# Antibody variants against the immunity protein Imm1

A tryptophan on a β-strand, Imm1's contact with both antibody chains, marks the site examined here, which also holds many acidic residues. The target, Imm1, is an immunity protein from Comamonadaceae, and the binder is an antibody Fv. All structures and changes in binding are computed, and none has been checked by experiment.

Target sequence: MITFDFNGESQLVTSTESMRRLLSRYDETPEFELWAIFSYGPSLCMLRNGGHALLMYLRQEGDSGFSSRSGADCETTVEYRLANGQRDEYPLAWCIDVKQCYEAFAFFFENAGAKLESISWKED

Starting antibody: VH: EVQLVQSGAEVKKPGESLKISCKGSGYKFTFHSIGWVRQMPGKGLEWMGIIRPSSGDTRYSPSFQGQVTISADKSITTAYLQWSSLKASDTAMYYCARIKYHLPRILDYWGQGTLVTVSS VL: DIVMTQTPLSSPVTLGQPASISCRSSQSLLWRARINYLSWLQQRPGQPPRLLIYKASNRASGVPDRFSGSGAGTDFTLKISRVEAEDVGVYYCMQTYQYPYTFGGGTKVEIK

Computed backbone of the complex, before any changes:
């Protein structure tokens, strides 16, 4: 059972069709925090600011987790707004394509919470 | 090796200005924020505020808003805490700490502290 | 502001015996049922604070396994399984869930 949490607003997701509709609707918002959450399992987080997005993957509660990498070697950061209104900055090197982020969410939903391995991940 | 090295102890009189520093090394300075923490003699820790060196953006705890100025110079990897007019009640140890941006945010490295003494 | 309440204020302990420190937050620090934004800091006499535990239960690099953290939401515990002389100092819980970040009042651990 997977819940999507979009900017603090939770919704149970029960089909691939409804999952894809939700992602399409979320894409209309340029800045957000999105989670896909199993009750007793892994979770996937996306932060988005316009054309910039990053992912974090947790295997379970308390996990140190994994974060995405683009391969860029750059000192620039991107600001993201969290669901509670707080603003954090993360390296541009963590940003990947927004489309890749949605692919990771679809894969996570369809594959029992698995991490999409075509994305370059670094354990934190 | 990540290090935060703070400027030395200060003895000041009320009404004087002061700017203390915190120099970061061993990491990419613009990837992490710097927070400032006050510890009054014999007391606990108090959050003062934060700066994001990449943008210069600052955010203060309400009790310190308007009381101090936090700034940074990313070209020399240094953060600053400054007062325009010191008070005797500003006598304290001041720490800088690095804030690692992850979920969660953590203060993983701390400076050695700068003792500020304000007395007439 | 999130209020962090620590007990006890002082914990005198016989060398080699356990110590247990409690921290309670005025609201849940549990983000999305996964992440507790709770850290434990150690401040030895005359030294700056040092990170011990993050995410309520993860030991920071170089921290001995006699230190353990537990709890979630609003109630958290730091345990020292066997107190050593070097563990003397003040321990603080800290939340980074939301601004302003806040600390507990501290717990002094000392050898009796």
């Amino acid at each position: 059972m997977i819940t999507f949490d979009f900017n603090g607003e939770s919704q149970l997701v029960t089909s691939t069709e409804s999952m894809r509709r939700l992602l399409s609707r979320y894409d209309e918002t340029p800045e957000f925090e999105l989670w896909a959450i199993f009750s007793y399992g892994p979770s996937l987080c996306m932060l988005r600011n316009g054309g910039h997005a990053l992912l974090m993957y947790l295997r379970q509660e308390g996990d140190s987790g994994f974060s995405s990498r683009s391969g860029a070697d750059c000192e620039t950061t991107v600001e993201y707004r969290l669901a509670n209104g707080q603003r954090d900055e993360y390296p541009l090197a963590w940003c990947i394509d927004v489309k890749q982020c949605y692919e990771a969410f679809a894969f996570f939903f369809e594959n029992a919470g698995a991490k999409l391995e075509s994305i370059s991940w670094k354990e934190d | 090796e990540v290090q935060l090295v703070q400027s030395g102890a200060e003895v000041k009189k009320p009404g004087e200005s002061l700017k203390i520093s915190c120099k970061g090394s061993g990491y990419k300075f613009t990837f992490h924020s710097i927070g400032w923490v006050r510890q009054m003699p014999g007391k606990g820790l108090e959050w003062m505020g934060i700066i994001r060196p990449s943008s210069g953006d600052t955010r203060y705890s309400p009790s310190f808003q308007g009381q101090v100025t936090i700034s940074a110079d990313k070209s020399i990897t240094t953060a600053y805490l400054q007062w325009s007019s010191l008070k005797a009640s500003d006598t304290a140890m001041y720490y800088c700490a690095r804030i690692k941006y992850h979920l969660p945010r953590i203060l993983d490295y701390w400076g050695q502290g700068t003792l500020v003494t304000v007395s007439s | 502001d999130i209020v962090m309440t620590q007990t006890p204020l002082s914990s005198p302990v016989t060398l080699g015996q356990p110590a247990s420190i409690s921290c309670r937050s005025s609201q849940s620090l549990l983000w999305r049922a996964r992440i507790n934004y709770l850290s434990w800091l150690q401040q030895r006499p005359g030294q700056p604070p040092r990170l011990l535990i993050y995410k309520a239960s993860n030991r920071a690099s170089g921290v001995p396994d006699r230190f353990s953290g537990s709890g979630a939401g609003t109630d958290f515990t730091l345990k020292i399984s066997r107190v050593e002389a070097e563990d003397v100092g003040v321990y603080y819980c800290m939340q980074t869930y939301q601004y302003p970040y806040t600390f507990g009042g501290g717990t002094k651990v000392e050898i009796k």

Antibody residues carry the prefix H: (heavy chain) or L: (light chain), and target residues have none. Numbering is sequential along each chain.

## CDR-H1 and CDR-H3

The mutant carrying H:F31L and H:R105P comes out about level with the start in the prediction, and neither edit is kept. H:Phe31 lies against Cys74, Glu75 and Pro91, whereas leucine reaches only Glu75. Proline gives up the salt bridge from H:Arg105 to Asp88. The contacts do not explain why these losses leave the outcome unchanged.

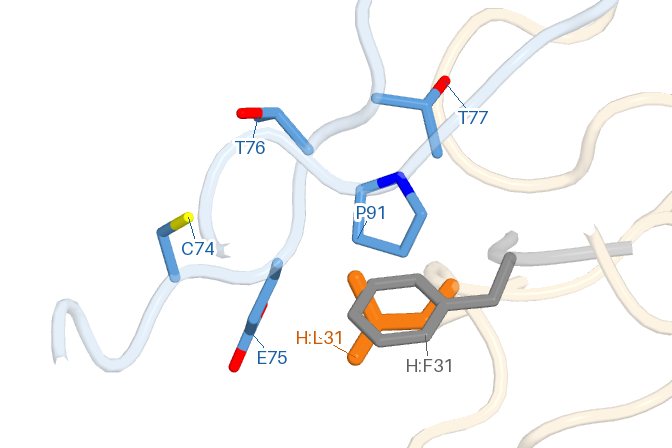
H:F31L beside Cys74, Glu75 and Pro91, with the old side chain in gray, the new one in orange and target residues in blue. In every panel, a dashed line is a polar contact in that particular model; the discussion ignores those that don't recur across predictions.

## The light-chain loops and neighboring heavy-chain contacts

With L:R32P and L:N58I, the modelled interface improves greatly, and this mutant becomes the best design so far. Proline stays against Asp5 and Trp35 without the arginine's salt bridges to Asp5 and Glu33. Isoleucine rests on Gly62, where asparagine made a backbone hydrogen bond. Elsewhere, L:Ala33 meets Trp35, and salt bridges join L:Arg34 to Glu61 and H:Arg52 to Glu79. Proline may hold CDR-L1 in a suitable shape, although neither edit is tested alone.

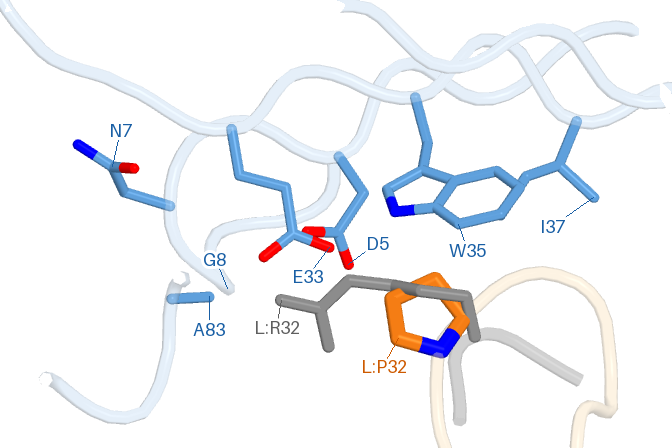
L:R32P with Asp5, Glu33, Trp35 and Ile37.

Combining H:Y101D with L:W31Y puts the mutant far behind the best design so far in the prediction. H:Tyr101 packs against Asp88 and Tyr90, while aspartate meets Glu89, a probably unfavorable pairing of like charges. Tyrosine at L:31 bonds to the backbone of Ala83 and Asn84, but lacks the tryptophan's hydrogen bond to Glu33 and its contact with Trp35 and Leu82.

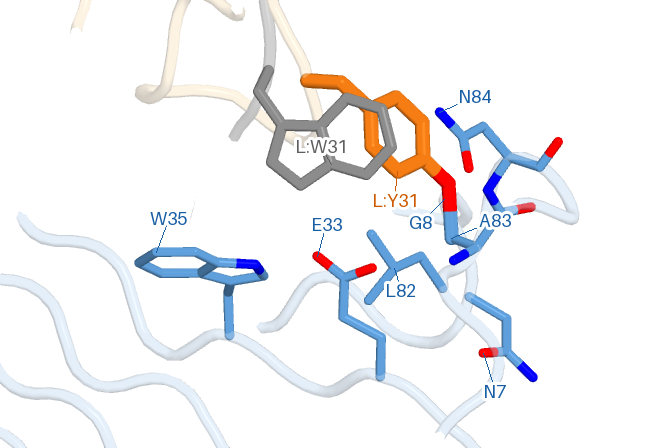
L:W31Y among Glu33, Trp35, Leu82, Ala83 and Asn84.

The modelled interface deteriorates sharply with L:K55E and L:Y97Q. L:Lys55 donates a hydrogen bond to the Asp63 backbone, whereas glutamate only rests on Gly62 and may be repelled by this acidic loop. In CDR-L3, the bond from the L:Tyr97 backbone to Asn84 disappears, and glutamine just grazes Asn84 and Gln86.

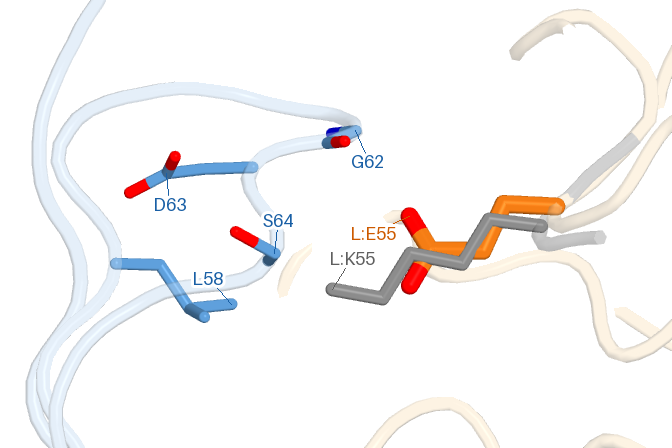
L:K55E next to Gly62, Asp63 and Ser64.

H:S55G together with H:L103G falls far behind in the prediction. H:Ser55 normally hydrogen-bonds to Glu89, and H:Leu103 covers a hydrophobic patch formed by Trp35, Cys45 and Met56. Glycine has no side chain for either role, a plausible cause, but the mutant cannot be placed reliably on the target.

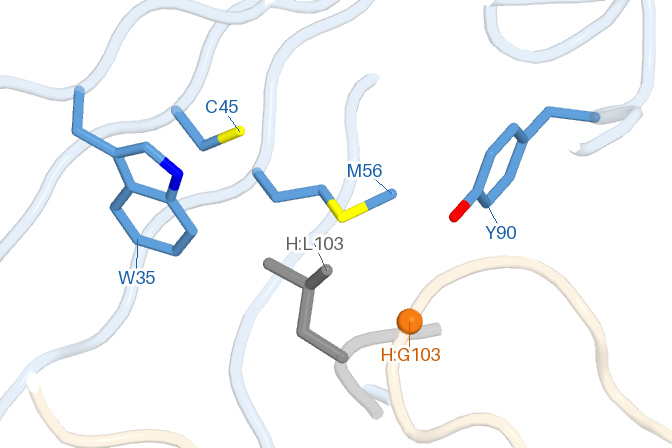
H:L103G, laid onto the earlier design's pose, with Trp35, Cys45, Met56 and Tyr90.

The mutant with H:R105P and L:R34G comes out behind in the prediction. The arginines form salt bridges with Asp88 and Glu61, respectively, and their replacements hardly reach those residues. Reduced charge complementarity may contribute, though the earlier mutant containing H:R105P shows no net cost.

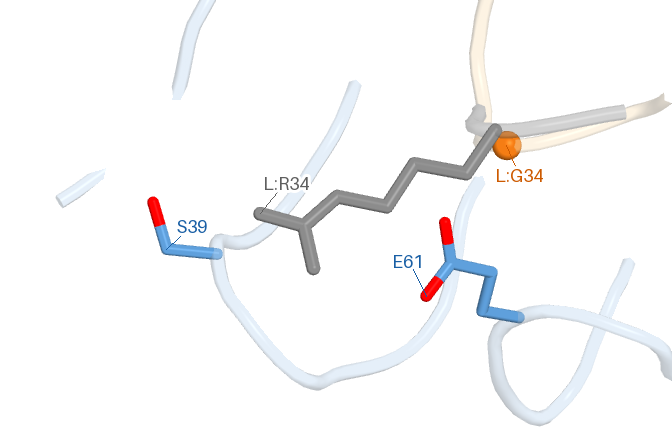
L:R34G near Ser39 and Glu61.

## Around Glu33 and Asn84

Pairing H:Y101Q with L:W31H makes the modelled interface much worse. Glutamine keeps contact with Tyr90 and bonds to the Glu89 backbone, but leaves Asp88. Histidine preserves the hydrogen bond to Glu33 and still touches Trp35, yet loses Leu82 and Asn84. H:Leu103 and L:Pro32 also part from Trp35, suggesting that hydrogen bonds cannot make up for the packing supported by the larger rings.

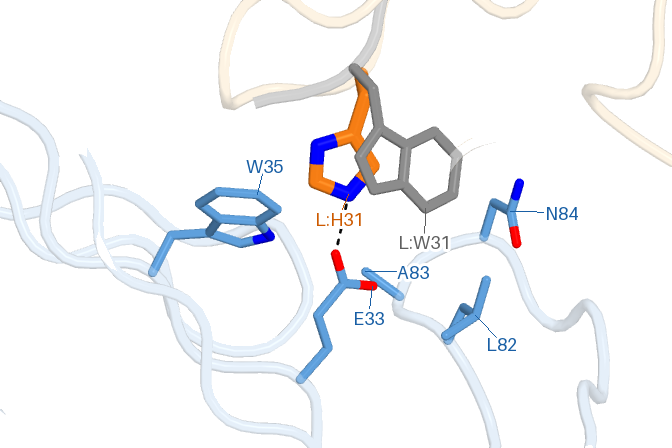
L:W31H with Glu33, Trp35, Leu82 and Asn84.

L:W31R and L:P32Q leave the next mutant behind in the prediction. Arginine lies along Leu82 and hydrogen-bonds to Asn84, but loses the tryptophan's contacts with Glu33 and Trp35. Glutamine retains the proline's contact with Trp35 but not with Asp5, and L:Ala33 leaves Trp35. The loop probably fits less closely as a result.

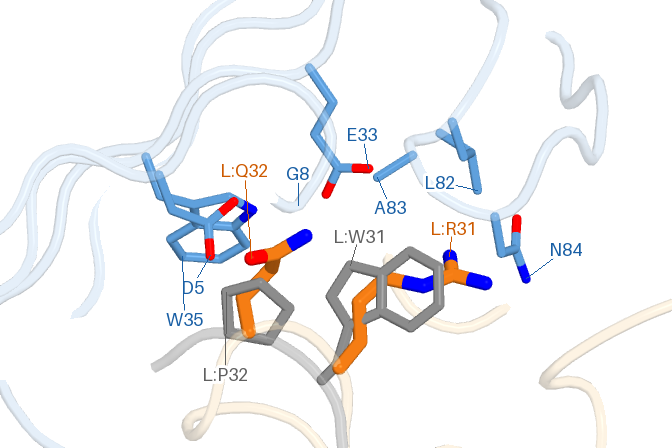
L:W31R and L:P32Q among Asp5, Glu33, Trp35, Leu82 and Asn84.

When H:R105P accompanies L:W31H, the modelled interface deteriorates greatly. These edits remove the arginine that pairs with Asp88 and shrink the ring that spans Glu33, Trp35, Leu82 and Asn84. The resulting complex is too uncertain for new contacts to be assigned.

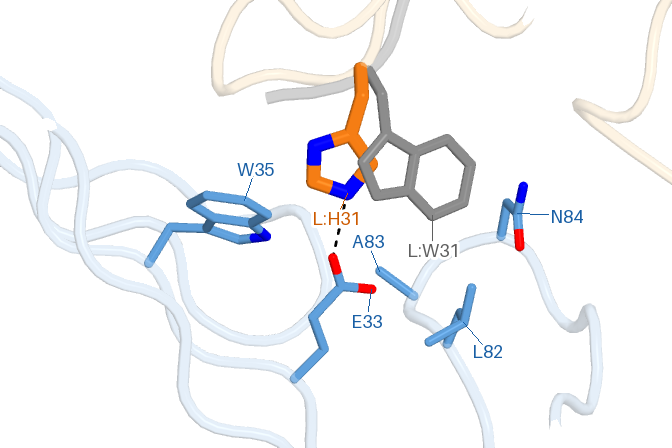
L:W31H beside Glu33, Trp35, Leu82, Ala83 and Asn84.

## The heavy chain along Cys74 to Pro91

The mutant bearing H:S54T and L:R34L lands far behind in the prediction. H:Ser54 hydrogen-bonds to Thr77 and Glu89, where threonine's extra methyl group might crowd the fit. Leucine cannot replace the salt bridge from L:Arg34 to Glu61. Both explanations are tentative because no dependable bound arrangement emerges.

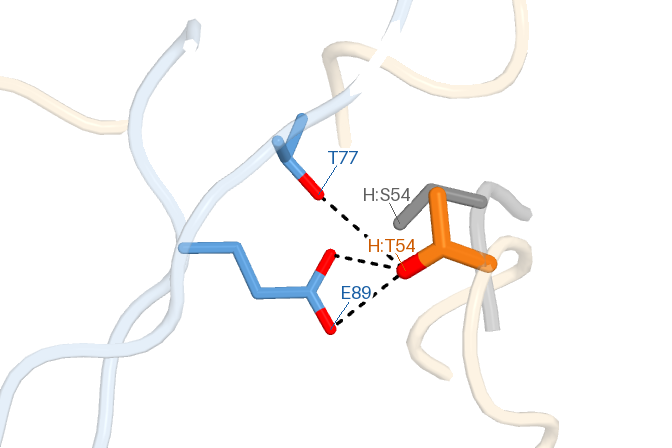
H:S54T with Thr77 and Glu89.

H:F31L with H:P104G comes out ahead in the prediction, and both edits join L:R32P and L:N58I in the best design so far. Here leucine keeps the phenylalanine's contacts with Cys74, Glu75 and Pro91. Neither proline nor glycine at H:104 touches the target consistently, but nearby H:His102 gains contact with Met56 and a hydrogen bond to Asp124, and the H:Leu103 backbone bonds to Tyr90. Glycine may let CDR-H3 settle more closely, although the effects of the two edits cannot be separated.

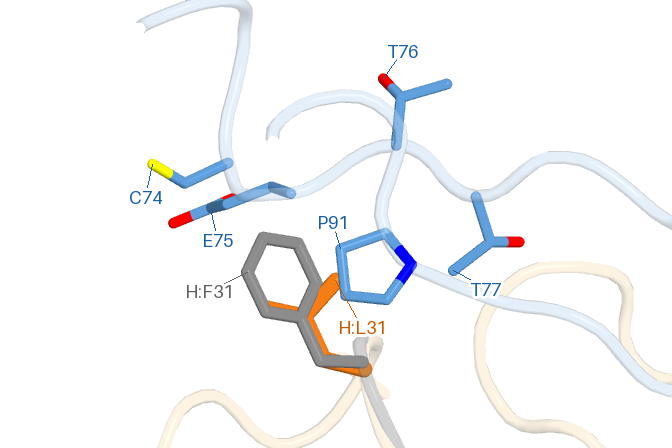
H:F31L alongside Cys74, Glu75, Thr77 and Pro91.

## Aromatic residues of CDR-L1 and CDR-H3

Relative to this updated design, the modelled interface deteriorates with L:W31K and L:Y99N. Lysine turns the tryptophan's hydrogen bond with Glu33 into a salt bridge and still reaches Leu82 and Asn84, while L:99 keeps its backbone bond to Gln86. However, L:Pro32 leaves Trp35 and H:His102 leaves Met56, so lost packing may outweigh the added charge pair.

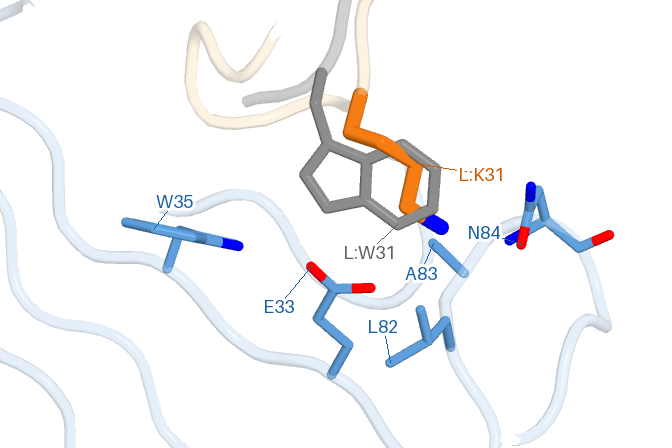
L:W31K with Glu33, Trp35, Leu82 and Asn84.

The prediction places the mutant with H:L31S and H:H102Q far behind. Serine merely brushes Glu75 and Thr77, giving up the leucine's packing on Cys74, Glu75 and Pro91. Glutamine preserves the histidine's contact with Trp94 and its bond to Asp124, but misses Met56. Less nonpolar contact at both positions is a likely explanation.

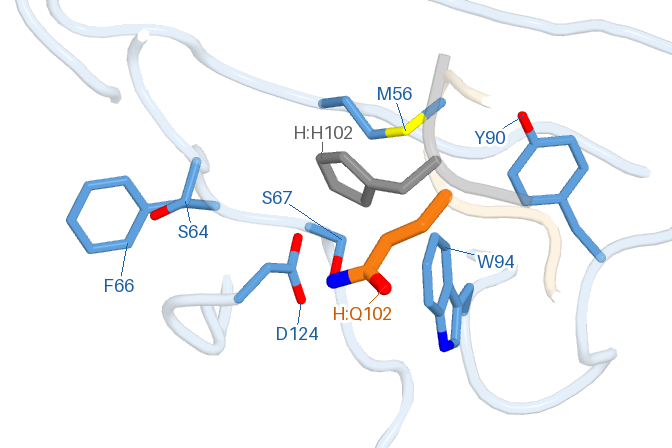
H:H102Q among Met56, Tyr90, Trp94 and Asp124.

A large deterioration of the modelled interface follows H:Y101S and L:I58L. Serine bonds to the Glu89 backbone in place of the tyrosine's packing against Asp88 and Tyr90, and the L:58 contact shifts from Gly62 to Ser64. H:His102 also loses Met56 and Asp124, suggesting that the tyrosine may help position its neighbor.

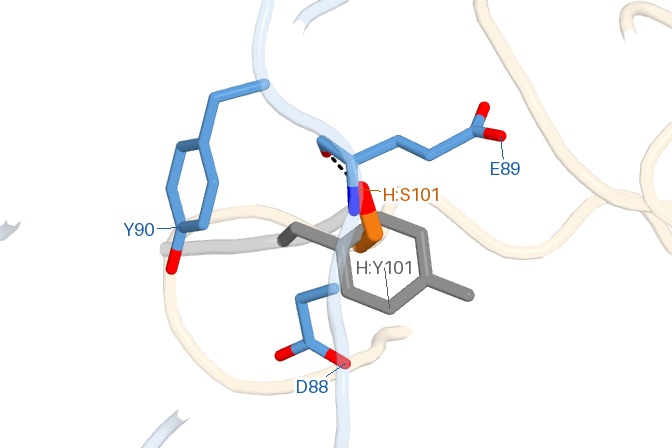
H:Y101S beside Asp88, Glu89 and Tyr90.

## The whole interface

The best design overall carries H:F31L, H:P104G, L:R32P and L:N58I, and comes out far ahead of the start in the prediction, with a confidently modelled interface.

Final antibody: VH: EVQLVQSGAEVKKPGESLKISCKGSGYKFTLHSIGWVRQMPGKGLEWMGIIRPSSGDTRYSPSFQGQVTISADKSITTAYLQWSSLKASDTAMYYCARIKYHLGRILDYWGQGTLVTVSS VL: DIVMTQTPLSSPVTLGQPASISCRSSQSLLWPARINYLSWLQQRPGQPPRLLIYKASIRASGVPDRFSGSGAGTDFTLKISRVEAEDVGVYYCMQTYQYPYTFGGGTKVEIK

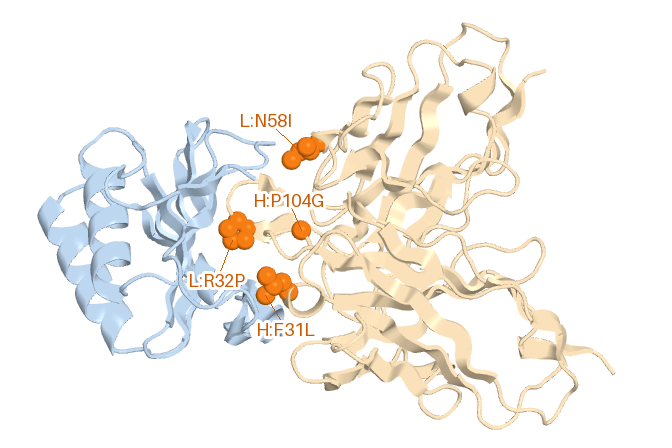
The final complex, with the target in pale blue, the antibody in pale orange and side chains that differ from the start as orange spheres.

The predictions favor close packing over Imm1's strands. They prefer tryptophan at L:31 against Glu33, Leu82 and Asn84, tyrosine at H:101 against Asp88 and Tyr90, and leucine at H:103 on Trp35, Cys45 and Met56. Histidine at H:102 and a hydrophobic side chain at H:31 extend this surface. Loop shape also appears to matter: proline at L:32 is favored together with isoleucine at L:58, and glycine at H:104 together with leucine at H:31.

Around this core, the predictions favor keeping a small hydrogen-bonding serine at H:54 and basic residues at L:34 and L:55, near the loop bearing Glu61 and Asp63. They disfavor adding negative charge beside acidic target residues, stripping hydrophobic side chains, and trading the large rings for smaller or charged groups, even when hydrogen bonds or salt bridges form. Because every mutant contains paired edits, each single-position preference remains an inference.